Minibinder variants against a Xaa-Pro dipeptidyl-peptidase-like domain-containing protein

The starting design was a 63-residue minibinder that sat with its first strand paired along a strand of the target, a Xaa-Pro dipeptidyl-peptidase-like domain-containing protein, and its sheet against a neighboring helix. All structures and binding effects described here, however plausible, were computed rather than measured.

Target sequence: MHGQRNEVCRQGDERGRRGGYYDGMSNPLFPTESSALTLDGRVGPLDVAVDLPEPDVAVQPVTAIVCHPLSTEGGSMHNKVVTMAARALRELGITVVRFNFRSVGNSAGAFDHGEGEQDDLRAVAAWVRSQRPGDTLWLAGFSFGAYVSLRAAGSLEPQVLISIAPPAGRWDFSDMQPPAQWLVVQGDADEIVDPQAVYDWLETLEQQPELVRMPDTSHFFHRKLIDLRGAIQHGVRRWLPAAV

Starting binder sequence: MSENELSREDFNRLFELAKRGGASGYFRDSRGRRVYALLYKNASGDFEMEYYFEPEPHEDDDD

A model of the two together, with the target as the first chain:
Amino acid sequence: MHGQRNEVCRQGDERGRRGGYYDGMSNPLFPTESSALTLDGRVGPLDVAVDLPEPDVAVQPVTAIVCHPLSTEGGSMHNKVVTMAARALRELGITVVRFNFRSVGNSAGAFDHGEGEQDDLRAVAAWVRSQRPGDTLWLAGFSFGAYVSLRAAGSLEPQVLISIAPPAGRWDFSDMQPPAQWLVVQGDADEIVDPQAVYDWLETLEQQPELVRMPDTSHFFHRKLIDLRGAIQHGVRRWLPAAV
Amino acid sequence: MSENELSREDFNRLFELAKRGGASGYFRDSRGRRVYALLYKNASGDFEMEYYFEPEPHEDDDD
Repeated sequence: MHGQRNEVCRQGDERGRRGGYYDGMSNPLFPTESSALTLDGRVGPLDVAVDLPEPDVAVQPVTAIVCHPLSTEGGSMHNKVVTMAARALRELGITVVRFNFRSVGNSAGAFDHGEGEQDDLRAVAAWVRSQRPGDTLWLAGFSFGAYVSLRAAGSLEPQVLISIAPPAGRWDFSDMQPPAQWLVVQGDADEIVDPQAVYDWLETLEQQPELVRMPDTSHFFHRKLIDLRGAIQHGVRRWLPAAV
Repeated sequence: MSENELSREDFNRLFELAKRGGASGYFRDSRGRRVYALLYKNASGDFEMEYYFEPEPHEDDDD
């Protein structure tokens, strides 16, 4: 066998890291109840939470991964926008996986400005696909998490992508390949991500998303989280693989 | 049944508002009911609207 490879699964980024690679050590089985667990990521362990579908709804053959914003934006898998997006999807019968990017919570490593964070998402997605081969993959992200998931979408090829307050004008989206089933949710009173910058950016794209404009809504959806849930659910319902 | 319907006047008004913004969103009908207007283009490229009545938001997950 080629001996140059010690199962290194890393990118040649400026961190040039290979030390924290996943080398075939077993990850946990997918849980049968909602629970927290740890995965082996490229630079060490990642915090993960699995939220099973809401009881008494038809279960969809879908697992969605939801990406959190920067720590300065209340960023972790416990962020209220992240948990409301997860709730929206669970109520549609979708299994949801949340996780902490490198350097957040008990996840190892250091912040890598959206490059290494794509590898964190790829590690979680690989685990999901290995454990749930009958499910299609959806991705969702809020703010920085929307940036990371959009950047990773070309390689992950999710069936559906949900982008909440994508930070147009602050991050470079030039290398993104969103799926055809793409929802963008943007608050018109967002004080961190300029709403007009989002709308202007979307108009430059050859393939545009379905857009939801949320009136009077700030970046963190304060007092609008129920509306966010509704916007997500109504926006993606037609894309569910099983009719419900 | 019909209790989950917009009046013709409300439908037309919400449809024009959604089209003006080029996007789906939350609105209220003339009776004050909360309505989510889902705006999309059909196979011919023309806008269509579906709508859903929504409950009032609560003091919710923020606290």

Binder S24 made the pairing through backbone hydrogen bonds with target L211 and R213, while A23 lay against both and the G21 backbone also bonded to R213. Along the target helix, binder Y26 and R34 met D227, and binder Y36, Y52 and E54 met H234. The binder's acidic tail reached target K80, H222 and R223. Each design was built from the best one so far, the incumbent, and compared with it.

1. Y36→F, in the binder's second strand, was predicted to improve binding. Both rings rested on target V212, A231 and H234, so the difference lay in the hydroxyl. This largely nonpolar patch probably offered little to repay the cost of taking a polar group out of water. The design with F36 became the incumbent.

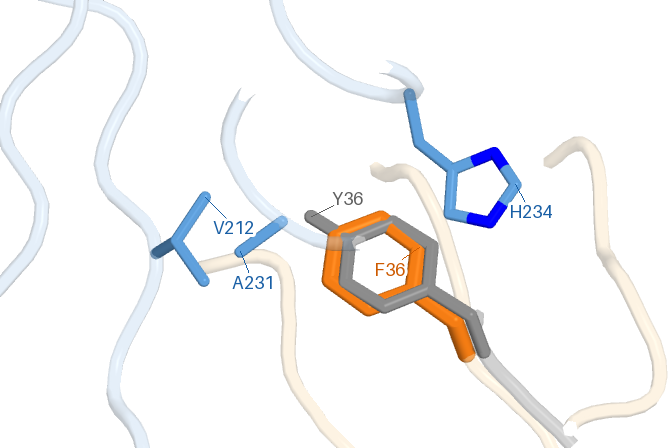
Y36→F beside target V212, A231 and H234, with the old side chain in gray, the new one in orange and target residues in blue. Throughout, dashed lines are the polar contacts of just the one model drawn; the text follows the consensus of the predictions, so the two can differ.

2. G25→E, in the first strand, gave a large predicted loss. The glycine had only grazed target V212 and R213, and with glutamate the binder could not be placed reliably. A long, charged side chain may not have fitted so close to the paired strands, even with a positive arginine nearby. G25 stayed.

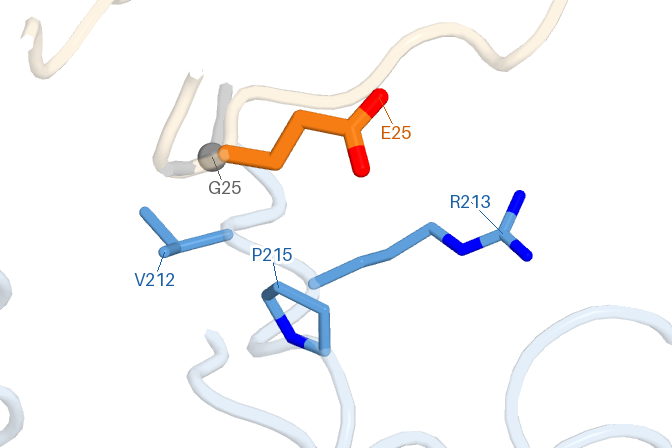
G25→E with target V212, R213 and P215.

3. D61→E, in the tail, left predicted binding about the same. In the incumbent, the aspartate lay along target R223 to I226 and hydrogen-bonded to the backbone of K224, L225 and I226. Glutamate touched only I226, and binder E54 and D62 lost their packing against target H234 and H222, respectively. That so much could change without effect suggested that these contacts contributed little. The replacement was not kept.

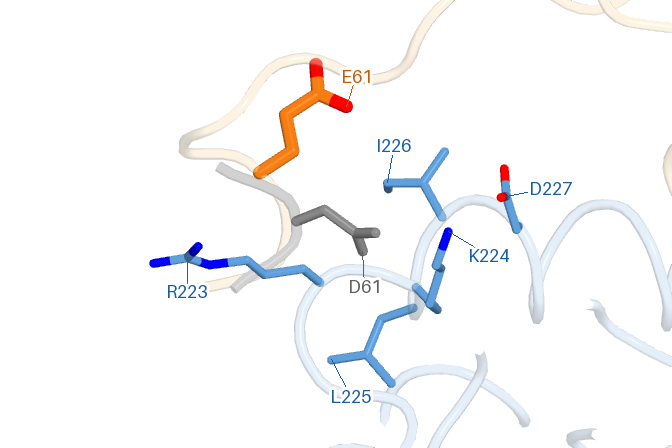
D61→E with target R223, K224, L225, I226 and D227.

4. Y26→M and Y52→R, in the first and third strands, made a design expected to be a much weaker binder. Y26 had lain against target P215 and D227 and hydrogen-bonded to the backbone of D227 and A231, while Y52 had leaned on target H234. With both rings exchanged for flexible chains, no dependable binding arrangement emerged. Lost aromatic packing was a plausible cause, but the two effects could not be separated, and both replacements were dropped.

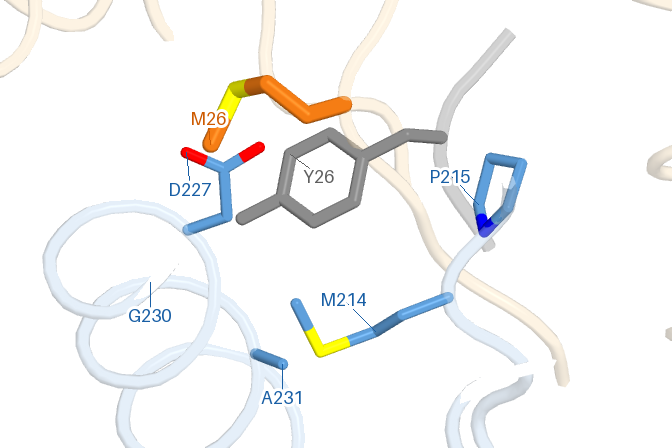
Y26→M with target M214, P215, D227, G230 and A231.

5. Y26→R, on its own, was predicted to impair binding severely. Arginine might in principle have paired with target D227, but the modelled complex was too uncertain to show any new contacts. Binder R34 already supplied a salt bridge to that aspartate, and the surface by target P215 probably suited a flat ring better than another charge. The incumbent stood.

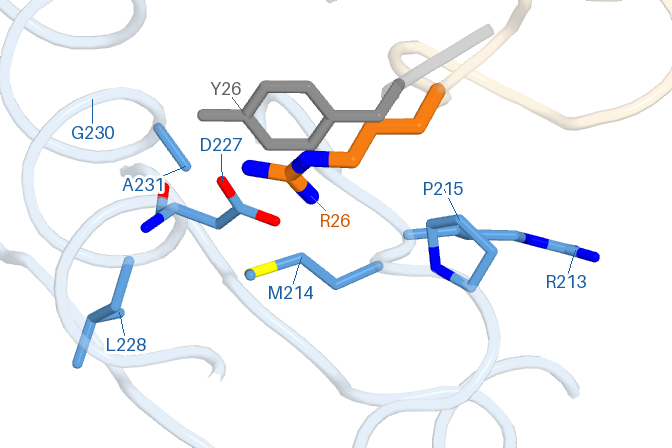
Y26→R laid onto the incumbent's pose, with target residues including M214, P215, D227 and A231.

6. Y26→F brought a predicted gain. Phenylalanine gave up the tyrosine's hydrogen bonds to the target backbone, kept its contacts with P215 and D227, and also reached M214. Elsewhere, binder L38 settled against target H234, while binder E54 and D62 lost some contacts. Nonpolar packing seemed to be worth more here than the hydroxyl's bonds. F26 was carried forward alongside F36.

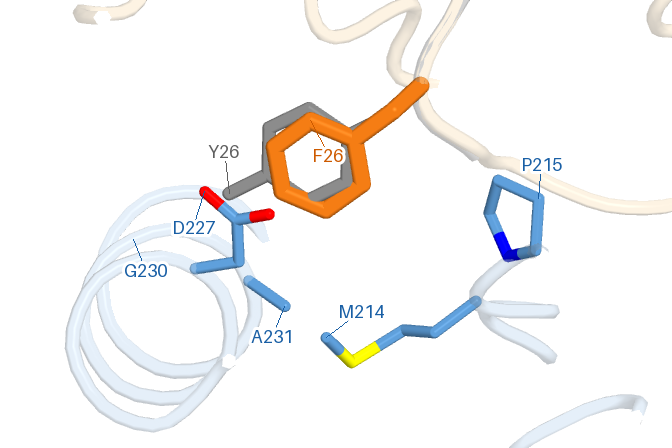
Y26→F with target M214, P215, D227, G230 and A231.

7. L38→I, in the second strand, produced a large predicted loss. Both side chains touched target H234, so the contacts did not explain the result. Isoleucine branches closer to the backbone and may have fitted the helix surface less well, despite having the same size and similar chemistry. L38 was retained.

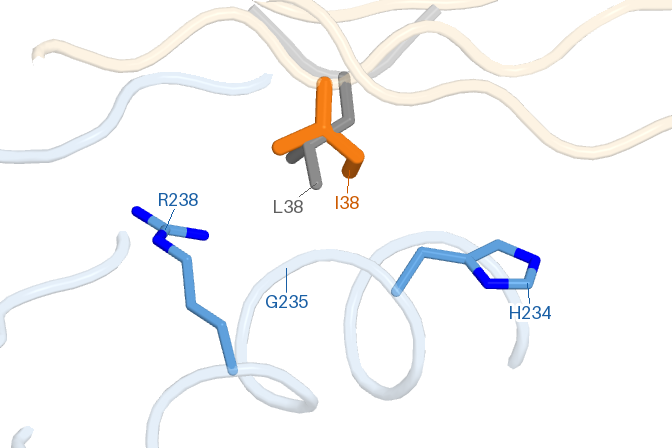
L38→I with target H234, G235 and R238.

8. With A23→R, in the loop before the first strand, and F26→Y, the design was expected to be a far weaker binder. Alanine had nestled against target L211 and R213; arginine lost L211 and brought its positive charge close to that of R213. Tyrosine regained a hydrogen bond to the target D227 backbone but lost M214, and binder L38 left target H234. Added contacts from binder E54 and D62 did not compensate. Design 6 had already favored phenylalanine over tyrosine, and charge repulsion may have added to the cost. Neither replacement was kept.

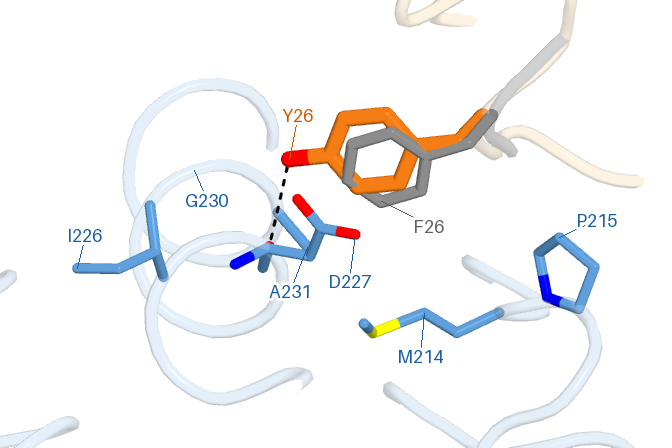
F26→Y with target residues including M214, P215, D227 and A231.

9. L39→F, in the second strand, made no appreciable difference to predicted binding. Leucine had just brushed target E210, and phenylalanine found no lasting partner, which suggested that the position lay outside the working interface. Binder G21 gained a backbone hydrogen bond to target R213, and binder D62 gained contacts with target H222 and R223, without evident benefit. The incumbent kept L39.

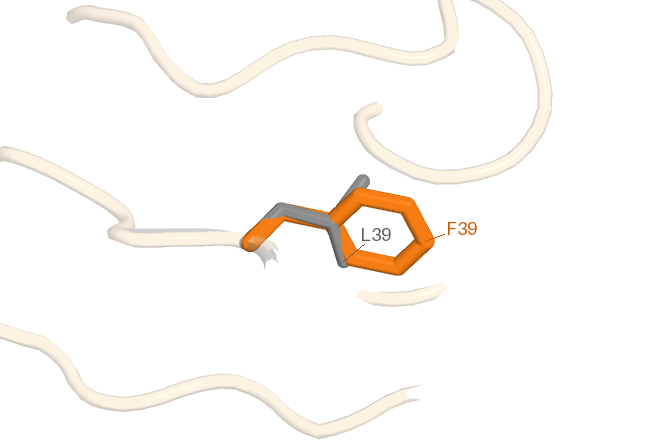
L39→F, with no target residue near enough to be drawn.

10. F26→N was predicted to impair binding greatly. The phenyl ring had covered target M214, P215 and D227, whereas the asparagine design had no trustworthy placement on the target. A short polar amide probably could not stand in for that broad nonpolar face, in keeping with the poor showing of the other designs lacking a ring here. F26 remained.

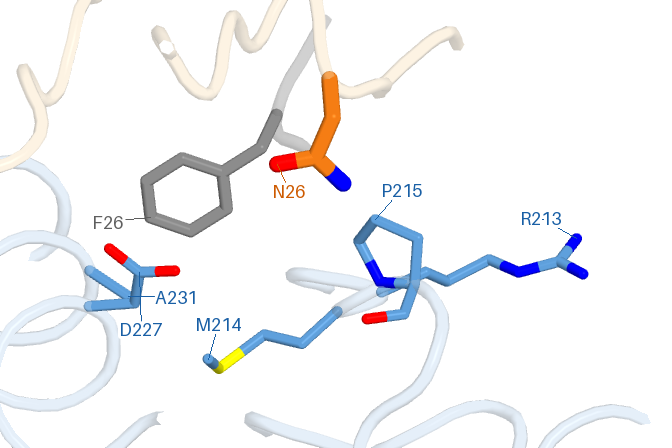
F26→N laid onto the incumbent's pose, with target R213, M214, P215, D227 and A231.

11. A23→G and S24→F, where the loop entered the first strand, together caused a large predicted loss. A23 had contacted target L211 and R213, and S24 had paired with their backbone while resting on V212. The new design's position could not be established. Glycine may have removed packing and loosened the loop, or the bulky ring may have obstructed strand pairing; neither was tested alone. Both were discarded.

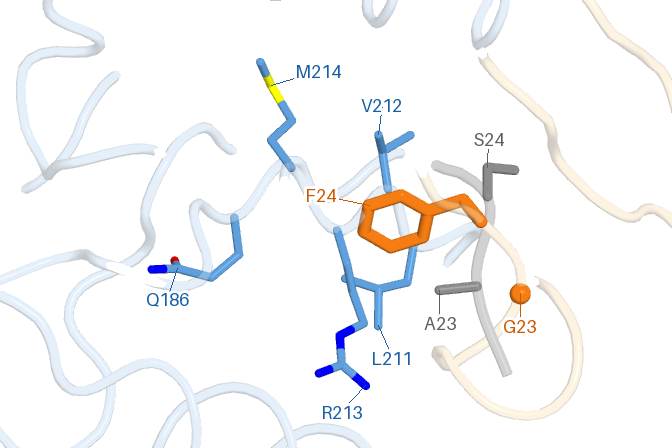
A23→G and S24→F laid onto the incumbent's pose, with target Q186, L211, V212, R213 and M214.

12. G21→E, in the binder's helix, yielded a design expected to be a stronger binder. Old and new residues alike made only glancing contact with target R213, so no new interaction accounted for the result. Longer-range attraction to the arginine was one possibility, and glutamate's greater tendency to form a helix was another. E21 joined the incumbent.

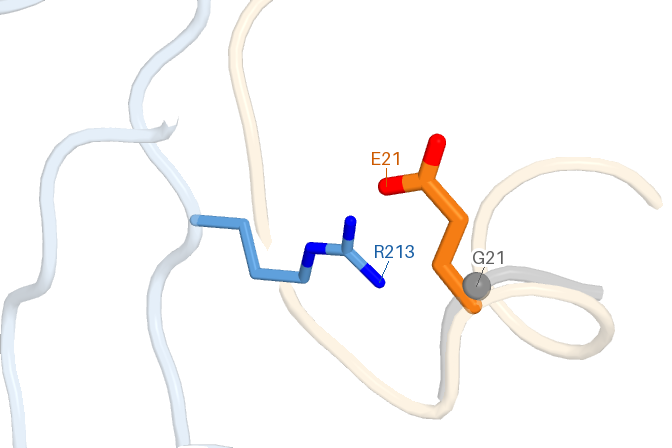
G21→E with target R213.

13. A23→Y and E54→Y, both in binder loops, left predicted binding essentially level. Y23 touched target L211 and R213, as alanine had. Y54 preserved the hydrogen bond to target H234 and added packing against it and G230, while binder P57 reached target K224. Both positions apparently had room for a ring, though opposing effects could have cancelled. The pair was not adopted.

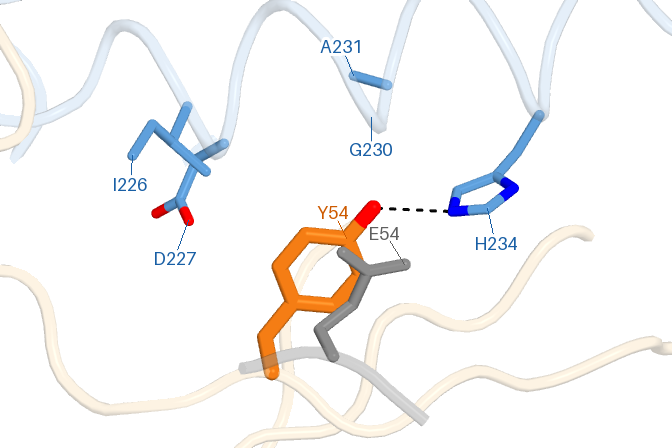
E54→Y with target I226, D227, G230, A231 and H234.

14. F36→Y was predicted to impair binding. The ring still sat on target V212, A231 and H234, and a new hydrogen bond from the binder's D62 backbone to target K80 did not offset the change. This reversal of design 1 supported the inference that the patch disfavored a hydroxyl. F36 stayed.

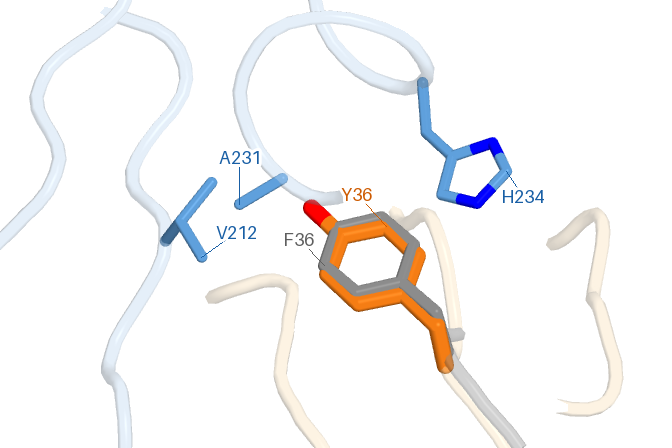
F36→Y with target V212, A231 and H234.

15. G22→K and E54→A, in separate loops, gave a predicted gain. Glycine had skimmed target L211, and lysine lightly touched both L211 and E203, where the opposite charge may have helped. Alanine gave up the hydrogen bond to target H234 and made no persistent contact. Meanwhile, binder E21 came to rest on target R213, and the binder's D62 backbone bonded to target K80. Neither replacement could be credited alone, and both were carried forward.

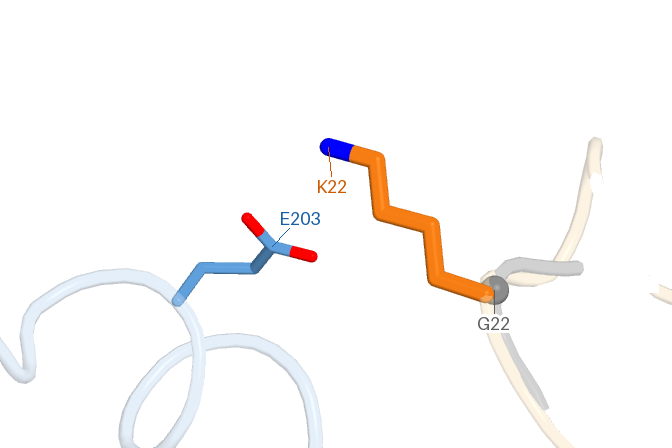
G22→K with target E203.

Design 15 was the best overall, differing from the start by G21→E, G22→K, Y26→F, Y36→F and E54→A. It was expected to be a much stronger binder than the starting design, and its interface was modelled with confidence.

Final binder sequence: MSENELSREDFNRLFELAKREKASGFFRDSRGRRVFALLYKNASGDFEMEYYFAPEPHEDDDD

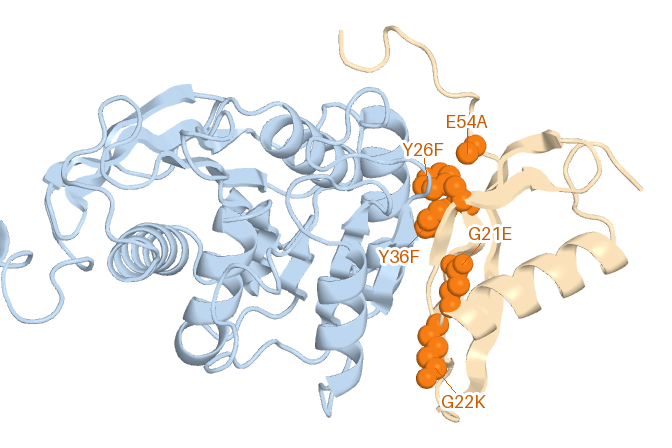
The whole final complex, with the target in pale blue, the binder in pale orange and side chains that differ from the start as orange spheres.

The predictions favored a binder that paired closely with the target strand from L211 to R213 and laid nonpolar side chains beside it. Small residues at binder positions 24 and 25 suited the pairing, with alanine sufficient at 23. Phenylalanine was preferred to tyrosine both at 26, against target M214, P215 and D227, and at 36, against target V212, A231 and H234. Leucine was preferred to isoleucine at 38. Binder R34, Y40 and Y52 met target D227, R238 and H234, respectively, although none was tested alone.

At the binder's rim, the predictions favored glutamate at 21, near target R213, and lysine at 22 combined with alanine at 54, while the replacements at 39 and 61 made little difference. They argued against glutamate at 25, charged or small polar residues at 26, and hydroxyls on the two phenyl rings. On the less certain evidence of paired replacements, they also argued against arginine or glycine at 23, a bulky ring at 24 and arginine at 52.